The target, a putative acetyl transferase from the Bacteroidota/Chlorobiota group: MSGLKSLLDGKPWLKNTVHRLLIPKGQARPRWTTRVFINPWVHRRGRGAKVAGSARLDLFPFNRFELGAGSTVEDFVTLNNGVGDLCIGDNTRIGISNVLIAPVRIGNNCILAQNIVISGLNHGYENPDLPIKDQPVSKKEIVIEDDCWIGANVSIAAGVTVGKHAVVGAGSVVTKSVPPFHIAVGNPAKVIKKYDFAEKKWVKV

The starting design, a 68-residue minibinder: DVEIVGVHTFTFPEDNTRVTLTLYIQNGERKVAIIFTPLDDDDDEDVTLILTKSPNGEITLEPVKKKN

The two are predicted to dock like this:
Amino acid sequence: MSGLKSLLDGKPWLKNTVHRLLIPKGQARPRWTTRVFINPWVHRRGRGAKVAGSARLDLFPFNRFELGAGSTVEDFVTLNNGVGDLCIGDNTRIGISNVLIAPVRIGNNCILAQNIVISGLNHGYENPDLPIKDQPVSKKEIVIEDDCWIGANVSIAAGVTVGKHAVVGAGSVVTKSVPPFHIAVGNPAKVIKKYDFAEKKWVKV
Amino acid sequence: DVEIVGVHTFTFPEDNTRVTLTLYIQNGERKVAIIFTPLDDDDDEDVTLILTKSPNGEITLEPVKKKN
């Protein structure tokens, strides 16, 4: 992307066109011609994947978008890959009204309930001499490993990994990674149970 | 070897630009050549960007440099 920026700086007519077609500044959604002709050529939707007609697809062709086989994106979900890759594995459900802002990787066989916000993007705030909106953004990938259950109204902070077969209770704010086979709840979320493989049962932590 | 899959042309008068998309496969990679042509200013040359999806799924977008 850096070479593209230098190319655009000298040609305002080109910058305007690329902005409207491929790399819109201040816009969350590419033009329909990109969505119809370019995105299907470079993005992947696996066999049997379903995307509700009401989903908002703010998907750009210069970053990955992958939706694995048998996965579903329900009504009113927002998917945005403007600043990074958005990859969703097989047989995963993205429930109603979820917001996923890349960089995000979600594995296979996950259940995400409703009204979940997952954003791998942070605004800079540390320079008191600039409005926050004018400071650089940073990004840290959020990873949800295979076989996770994420409850409704959960928020997950940038850079967090939710380990394989973890459960996050509804209403939680996840600011730290959750180990595999743990249950975390609360604001901030804290682990309350783990699976003990030696005892073959879930135990309090 | 190049296998052209589609060619689409759009004119955006508000941006003074014509855009041609050539969707193709080269060496097993899916590519789009995106050619931006100014409508009213003959001093500006066409600009071509190549969007490439590699076999591992990574995507690159690079301008084409003229060699001659």

The site was a largely helical, hydrophobic stretch of the target, running from Leu4 through Trp13 and Leu21 to Phe37, Trp41 and Val42. Target Arg20 and Arg31 added positive charge, and a loop contributed Pro61 to Arg64. The binder covered this surface with five strands and their loops. All structures and binding effects described here came from a prediction model's assessment of the interface, and none was measured.

The first variant, L23I+R30D, changed two binder residues resting on target Trp41: Leu23 in strand 2 and Arg30 in strand 3, which also hydrogen-bonded to that residue's backbone. It was far inferior by the score, and the starting design remained the parent. No reliable binding pose emerged. A short, acidic aspartate may have been a poor substitute for arginine's long chain beside the indole ring, though isoleucine's branching could also have mattered.

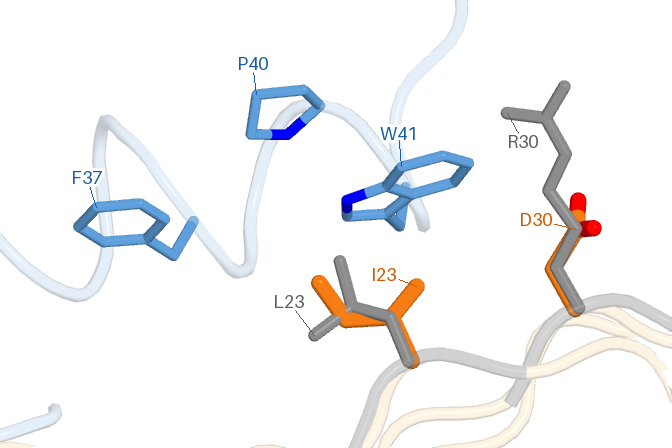
L23I+R30D near target Phe37, Pro40 and Trp41, with old side chains gray, new ones orange and target residues blue. Here and below, any dashes link polar atoms that lie close in one sampled model; the description keeps to bonds found in a majority of the models.

F12M+F36I replaced two aromatics. Binder Phe12 in strand 1 had touched target Arg31, while Phe36 in strand 3 had lain against Trp13, Leu14, Thr17, Val18 and Leu21. The pair was expected to enhance affinity and became the parent. Met12 kept Arg31 and added target Thr17, Arg20 and Leu21, whereas Ile36 retained only Trp13, Leu14 and Thr17. Flexible methionine plausibly followed the helix surface better than a rigid ring, but neither mutation was tested alone.

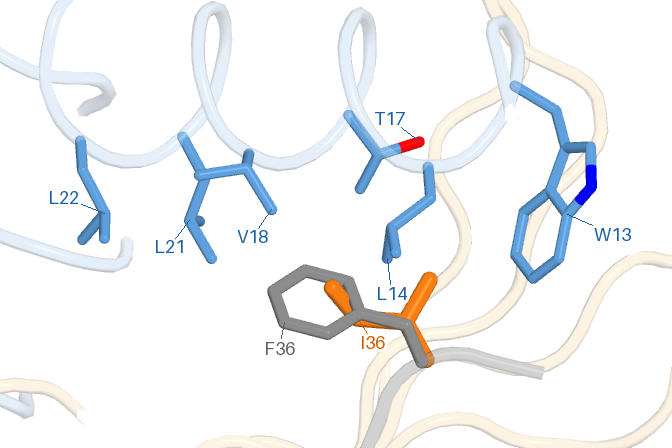
F36I beside target Trp13, Leu14, Thr17, Val18, Leu21 and Leu22.

In H8N+D44W, the binder gave up strand 1 His8, which contacted target Phe37, and loop Asp44, which contacted Trp13. The combination was predicted to be very harmful and was dropped. Both contacts survived, and Trp44 also reached target Lys11, so the contacts did not explain the loss.

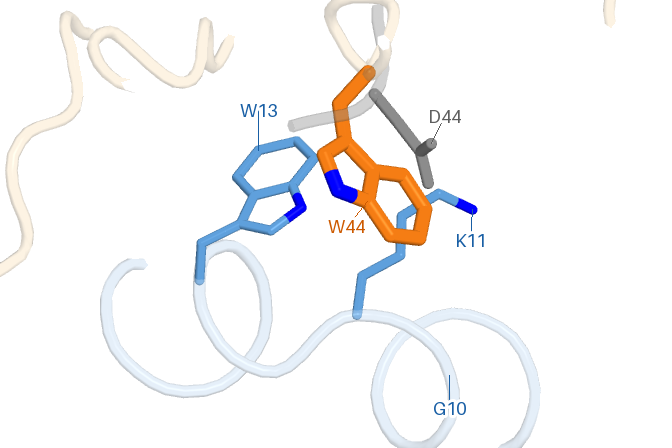
D44W near target Gly10, Lys11 and Trp13.

M12F+Y24F undid the methionine lying on target Thr17, Arg20, Leu21 and Arg31, and removed the hydroxyl from binder Tyr24, which grazed Trp41. This variant was inferior to the parent by the score. Phe12 again touched only Arg31, while Phe24 stayed marginal, suggesting that methionine's wider reach had been useful.

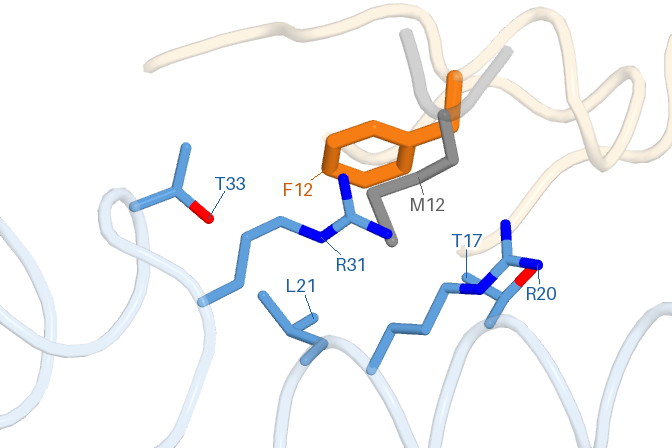
M12F with target Thr17, Arg20, Leu21, Arg31 and Thr33.

I25V+P38T altered binder Ile25 in strand 2, against target Trp41, and Pro38 in strand 3, against Trp13. It was predicted to be harmless but no help, so the parent stayed. Each replacement kept its tryptophan partner, and a new salt bridge from binder Glu45 to target Lys11 brought no net gain.

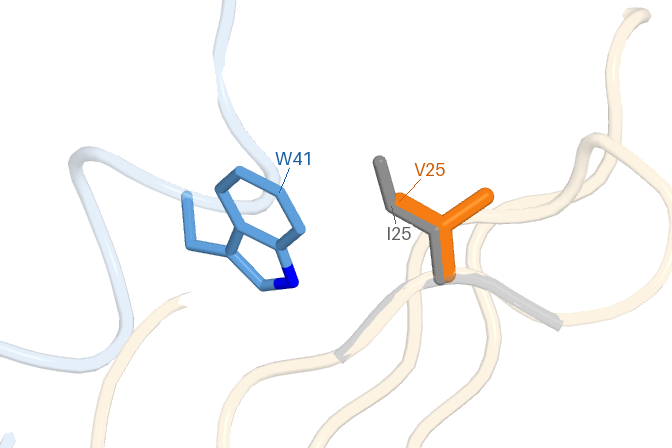
I25V next to target Trp41.

I36P+L61M involved binder Ile36, packed against target Trp13, Leu14 and Thr17, and strand 5 Leu61, against Leu4. The variant was expected to reduce affinity and was set aside. Met61 added target Val18, but Pro36 merely brushed Leu21, and the pose shifted. Proline lacks the backbone NH used in strand pairing and may have distorted the sheet.

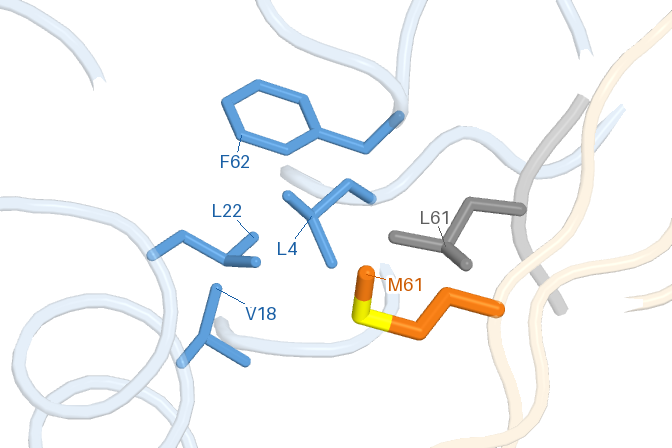
L61M among target Leu4, Val18, Leu22 and Phe62.

Y24D+K31E put acids at binder Tyr24, at the fringe of target Trp41, and Lys31 in strand 3, whose backbone hydrogen-bonded to it. By the score, the result was far inferior to the parent. Neither acid held a steady target contact, and the salt bridge from binder Glu14 to target Arg31 disappeared. The added charges may have displaced this edge, since side chains can affect backbone bonds indirectly.

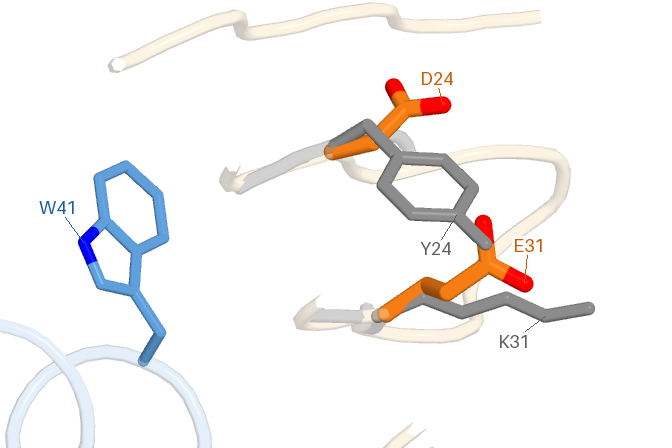
K31E and Y24D beside target Trp41.

R30L+I36A changed binder Arg30, bonded to and packed against target Trp41, and Ile36, on Trp13, Leu14 and Thr17. A large reduction in affinity was expected, and the parent was kept. Leu30 touched Trp41 and Val42 but could not make arginine's hydrogen bond, and binder Lys31 lost its bond too. Ala36 reached only Trp13, probably being too small to cover the helix.

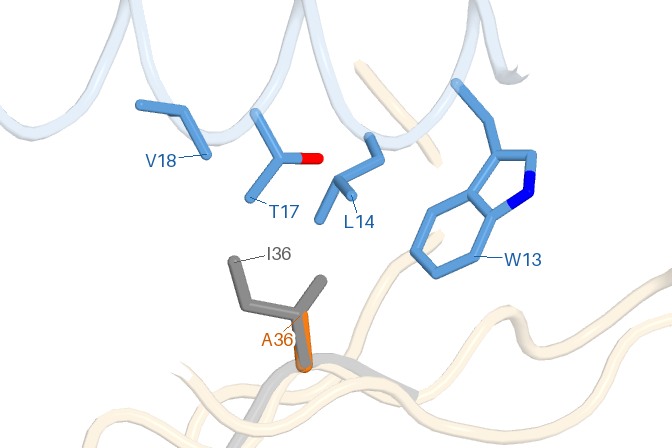
I36A facing target Trp13, Leu14, Thr17 and Val18.

S54A+K67H concerned binder Ser54 in strand 4 and Lys67 near the C-terminus, neither in steady contact with the target. The score was essentially unchanged, and the mutations were not retained. The new residues likewise stayed clear of the interface.

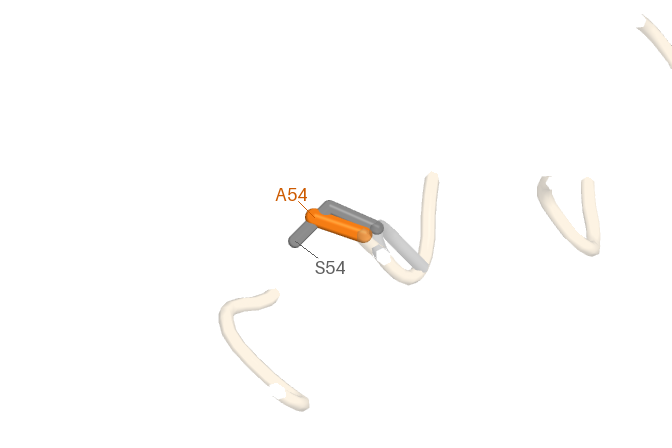
S54A, with no target residue near enough to draw.

I25R+I34L swapped binder Ile25, on target Trp41, and strand 3 Ile34, then only skimming Leu21 and Ile38. This pair was predicted to be harmless, without displacing the parent. Leu34 behaved like isoleucine and Arg25 scarcely met Trp41, implying that close packing from position 25 was dispensable.

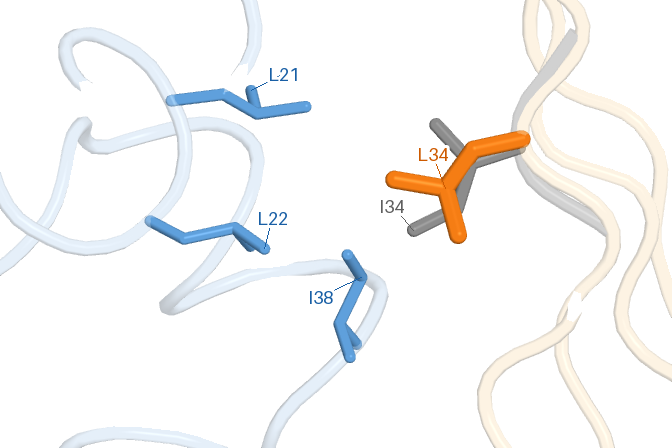
I34L near target Leu21, Leu22 and Ile38.

V47M+S54Y enlarged two strand 4 residues: binder Val47, which touched target Lys11, Trp13 and Leu14, and Ser54, which had no steady partner. The variant was superior by the score and became the parent. Met47 contacted Leu7, Trp13 and Leu14, and binder Leu49 gained target Val18. As Tyr54 made no steady contact, methionine's reach into the leucine patch was the likelier cause, though it was not isolated.

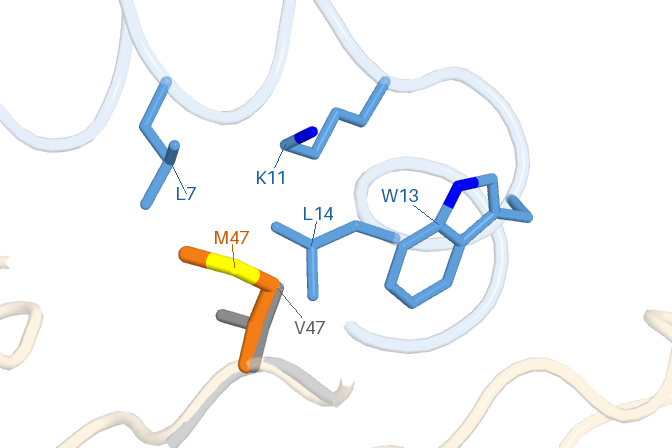
V47M against target Leu7, Lys11, Trp13 and Leu14.

K53A+P55K removed strand 4 Lys53, which packed against target Val42 and hydrogen-bonded to its backbone, and loop Pro55, which had no stable contact. Little change in affinity was expected, and the parent stood. Ala53 still touched Val42, while the backbones of binder Tyr54 and Lys55 bonded to target Arg44, perhaps offsetting the lost lysine bond.

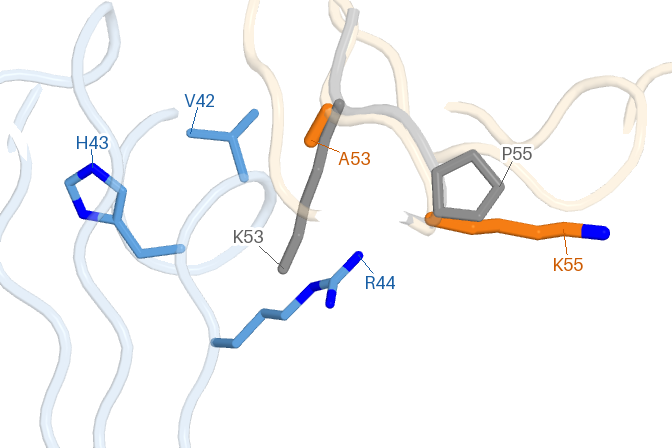
K53A+P55K alongside target Val42, His43 and Arg44.

M12K+T17Q+K53I changed binder Met12, then on target Thr17, Arg20 and Arg31; strand 2 Thr17, which touched Trp13 and hydrogen-bonded to the target's own Thr17; and Lys53, at Val42. The prediction was of severe harm, and the variant was discarded. The model found no trustworthy pose. A lysine facing two arginines could have been repelled, but any of the three mutations might have contributed.

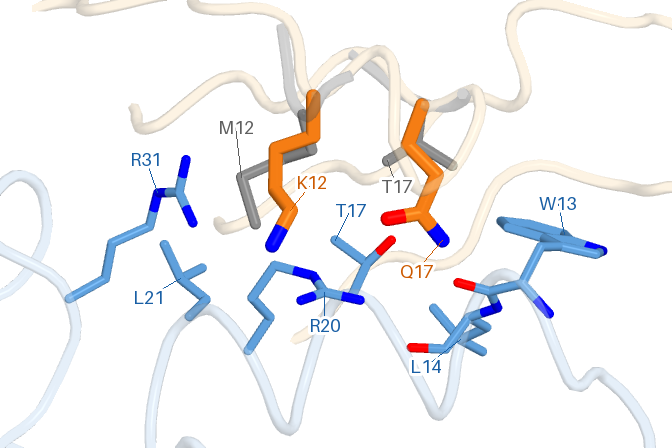
M12K and T17Q laid onto the parent's pose, near target Trp13, Thr17, Arg20, Leu21 and Arg31.

M12F+K53F placed rings at binder Met12, by target Thr17, Arg20 and Arg31, and at Lys53, bonded to Val42. It proved far inferior to the parent by the score. Phe12 traded Thr17 and Arg20 for Leu21 and Thr33, and Phe53 touched Val42 without a hydrogen bond. Binder Lys31 also lost its bond to Trp41, so the added bulk may have unseated the sheet.

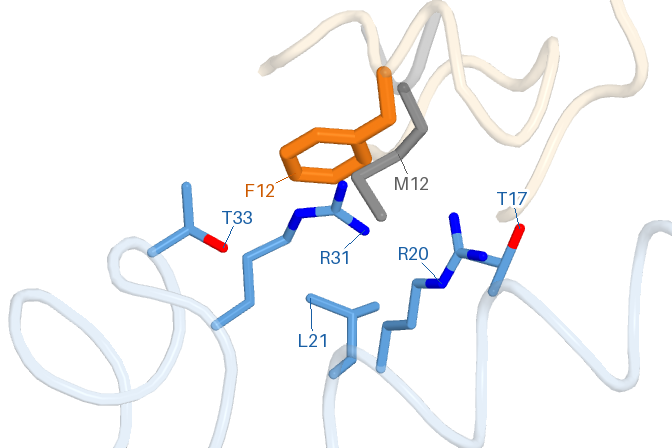
M12F near target Thr17, Arg20, Leu21, Arg31 and Thr33.

D15N+L23Q+I59T affected three areas. Binder loop Asp15 had touched target Asn16, hydrogen-bonded to Thr17 and formed a salt bridge with Arg20; Leu23 had rested on Trp41; and strand 5 Ile59 had spanned Val42 and Pro61 to Arg64. The set was expected to reduce affinity sharply and was not kept. Asn15 held Arg20 by a hydrogen bond only, Gln23 stayed on Trp41 and bonded to Phe37's backbone, and Thr59 retained just Phe62. The new hydrogen bonds apparently could not repay the lost charge pairing and hydrophobic cover.

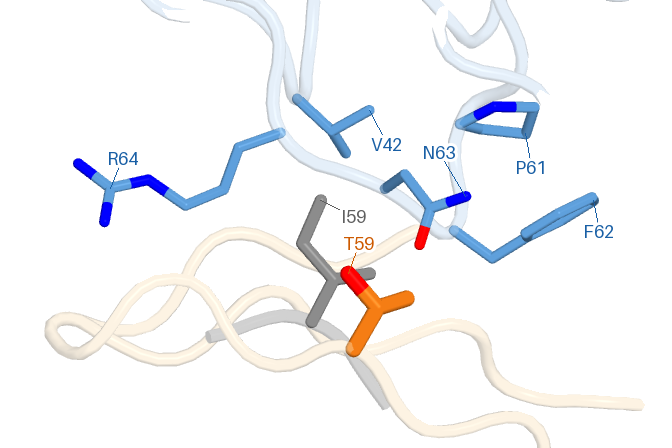
I59T by target Val42, Pro61, Phe62, Asn63 and Arg64.

R30P+E58D replaced binder Arg30, the hydrogen-bond donor to target Trp41's backbone, and strand 5 Glu58, in slight contact with Arg64. It was predicted to be strongly harmful, leaving the parent in place. Asp58 formed a salt bridge with Arg64, but Pro30 kept only the packing on Trp41 and may have disturbed strand 3.

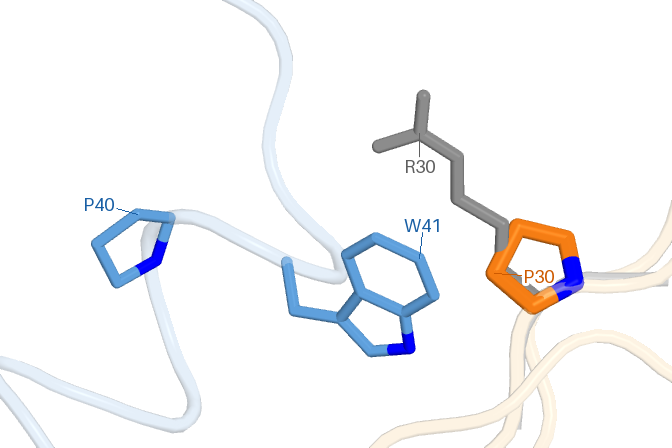
R30P next to target Pro40 and Trp41.

I25L+L51F+K53A changed binder Ile25, on target Trp41; strand 4 Leu51, on Val42 and Pro61; and Lys53, bonded to Val42. This variant was expected to enhance affinity and replaced the parent. Phe51 contacted target Leu22, Ile38, Pro61 and Phe62, while Leu25 only grazed Trp41 and Ala53 stayed on Val42. Binder Arg30 lost its hydrogen bond, but the Tyr24 and Tyr54 backbones bonded to Trp41 and Arg44, respectively. Since K53A and other changes at position 25 had appeared in neutral variants, the ring filling a hydrophobic hollow was the most plausible cause, though unproven.

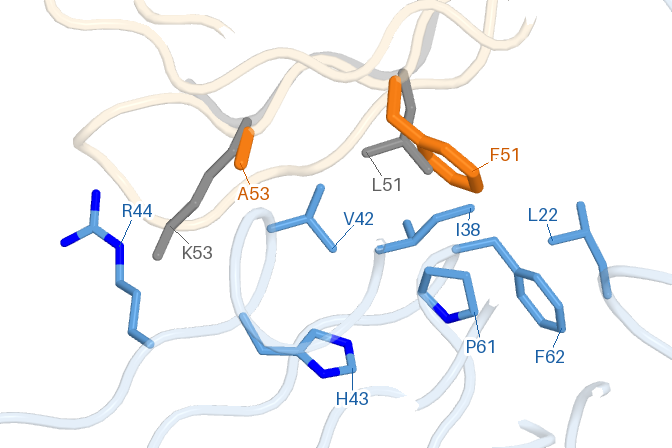
L51F and K53A among target Leu22, Ile38, Val42, Arg44, Pro61 and Phe62.

That variant was the best overall, far superior to the start by the score and with a confidently predicted interface. It carried F12M+I25L+F36I+V47M+L51F+K53A+S54Y: DVEIVGVHTFTMPEDNTRVTLTLYLQNGERKVAIIITPLDDDDDEDMTLIFTAYPNGEITLEPVKKKN

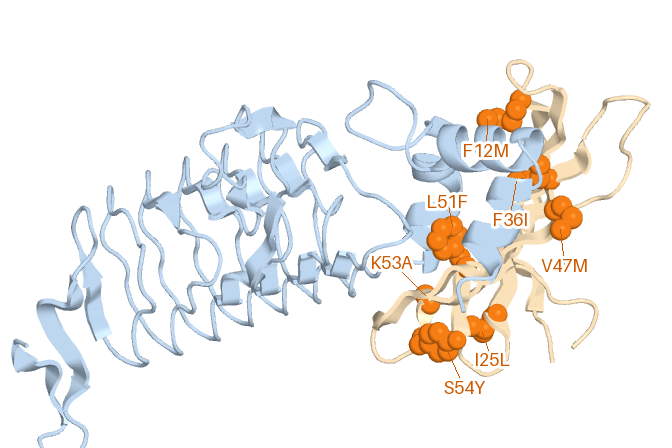
The final complex, with the target pale blue, the binder pale orange and side chains that differ from the start as orange spheres.

With mutations always tested in groups, the lessons for single positions remained inferences. The predictions favored a hydrophobic binder face fitted to the target helices: methionine at 12 across Thr17, Arg20 and Leu21, isoleucine at 36 and methionine at 47 around Trp13 and Leu14, phenylalanine at 51 between Leu22, Ile38 and Phe62, and isoleucine at 59 by Pro61. They favored keeping binder Glu14 and Asp15 opposite target Arg31 and Arg20, and binder Leu23, Arg30 and the Lys31 backbone bond at target Trp41. Every variant replacing Arg30 fared much worse, although its hydrogen bond was absent from the best design.

Binder positions 25, 34, 38, 54 and 67 tolerated the changes tried, and 53 accepted alanine. The predictions disfavored variants with proline at 30 or 36, alanine at 36, acids around target Trp41, lysine or phenylalanine at 12, bulky hydrophobes at 53, or polar residues at 23 and 59.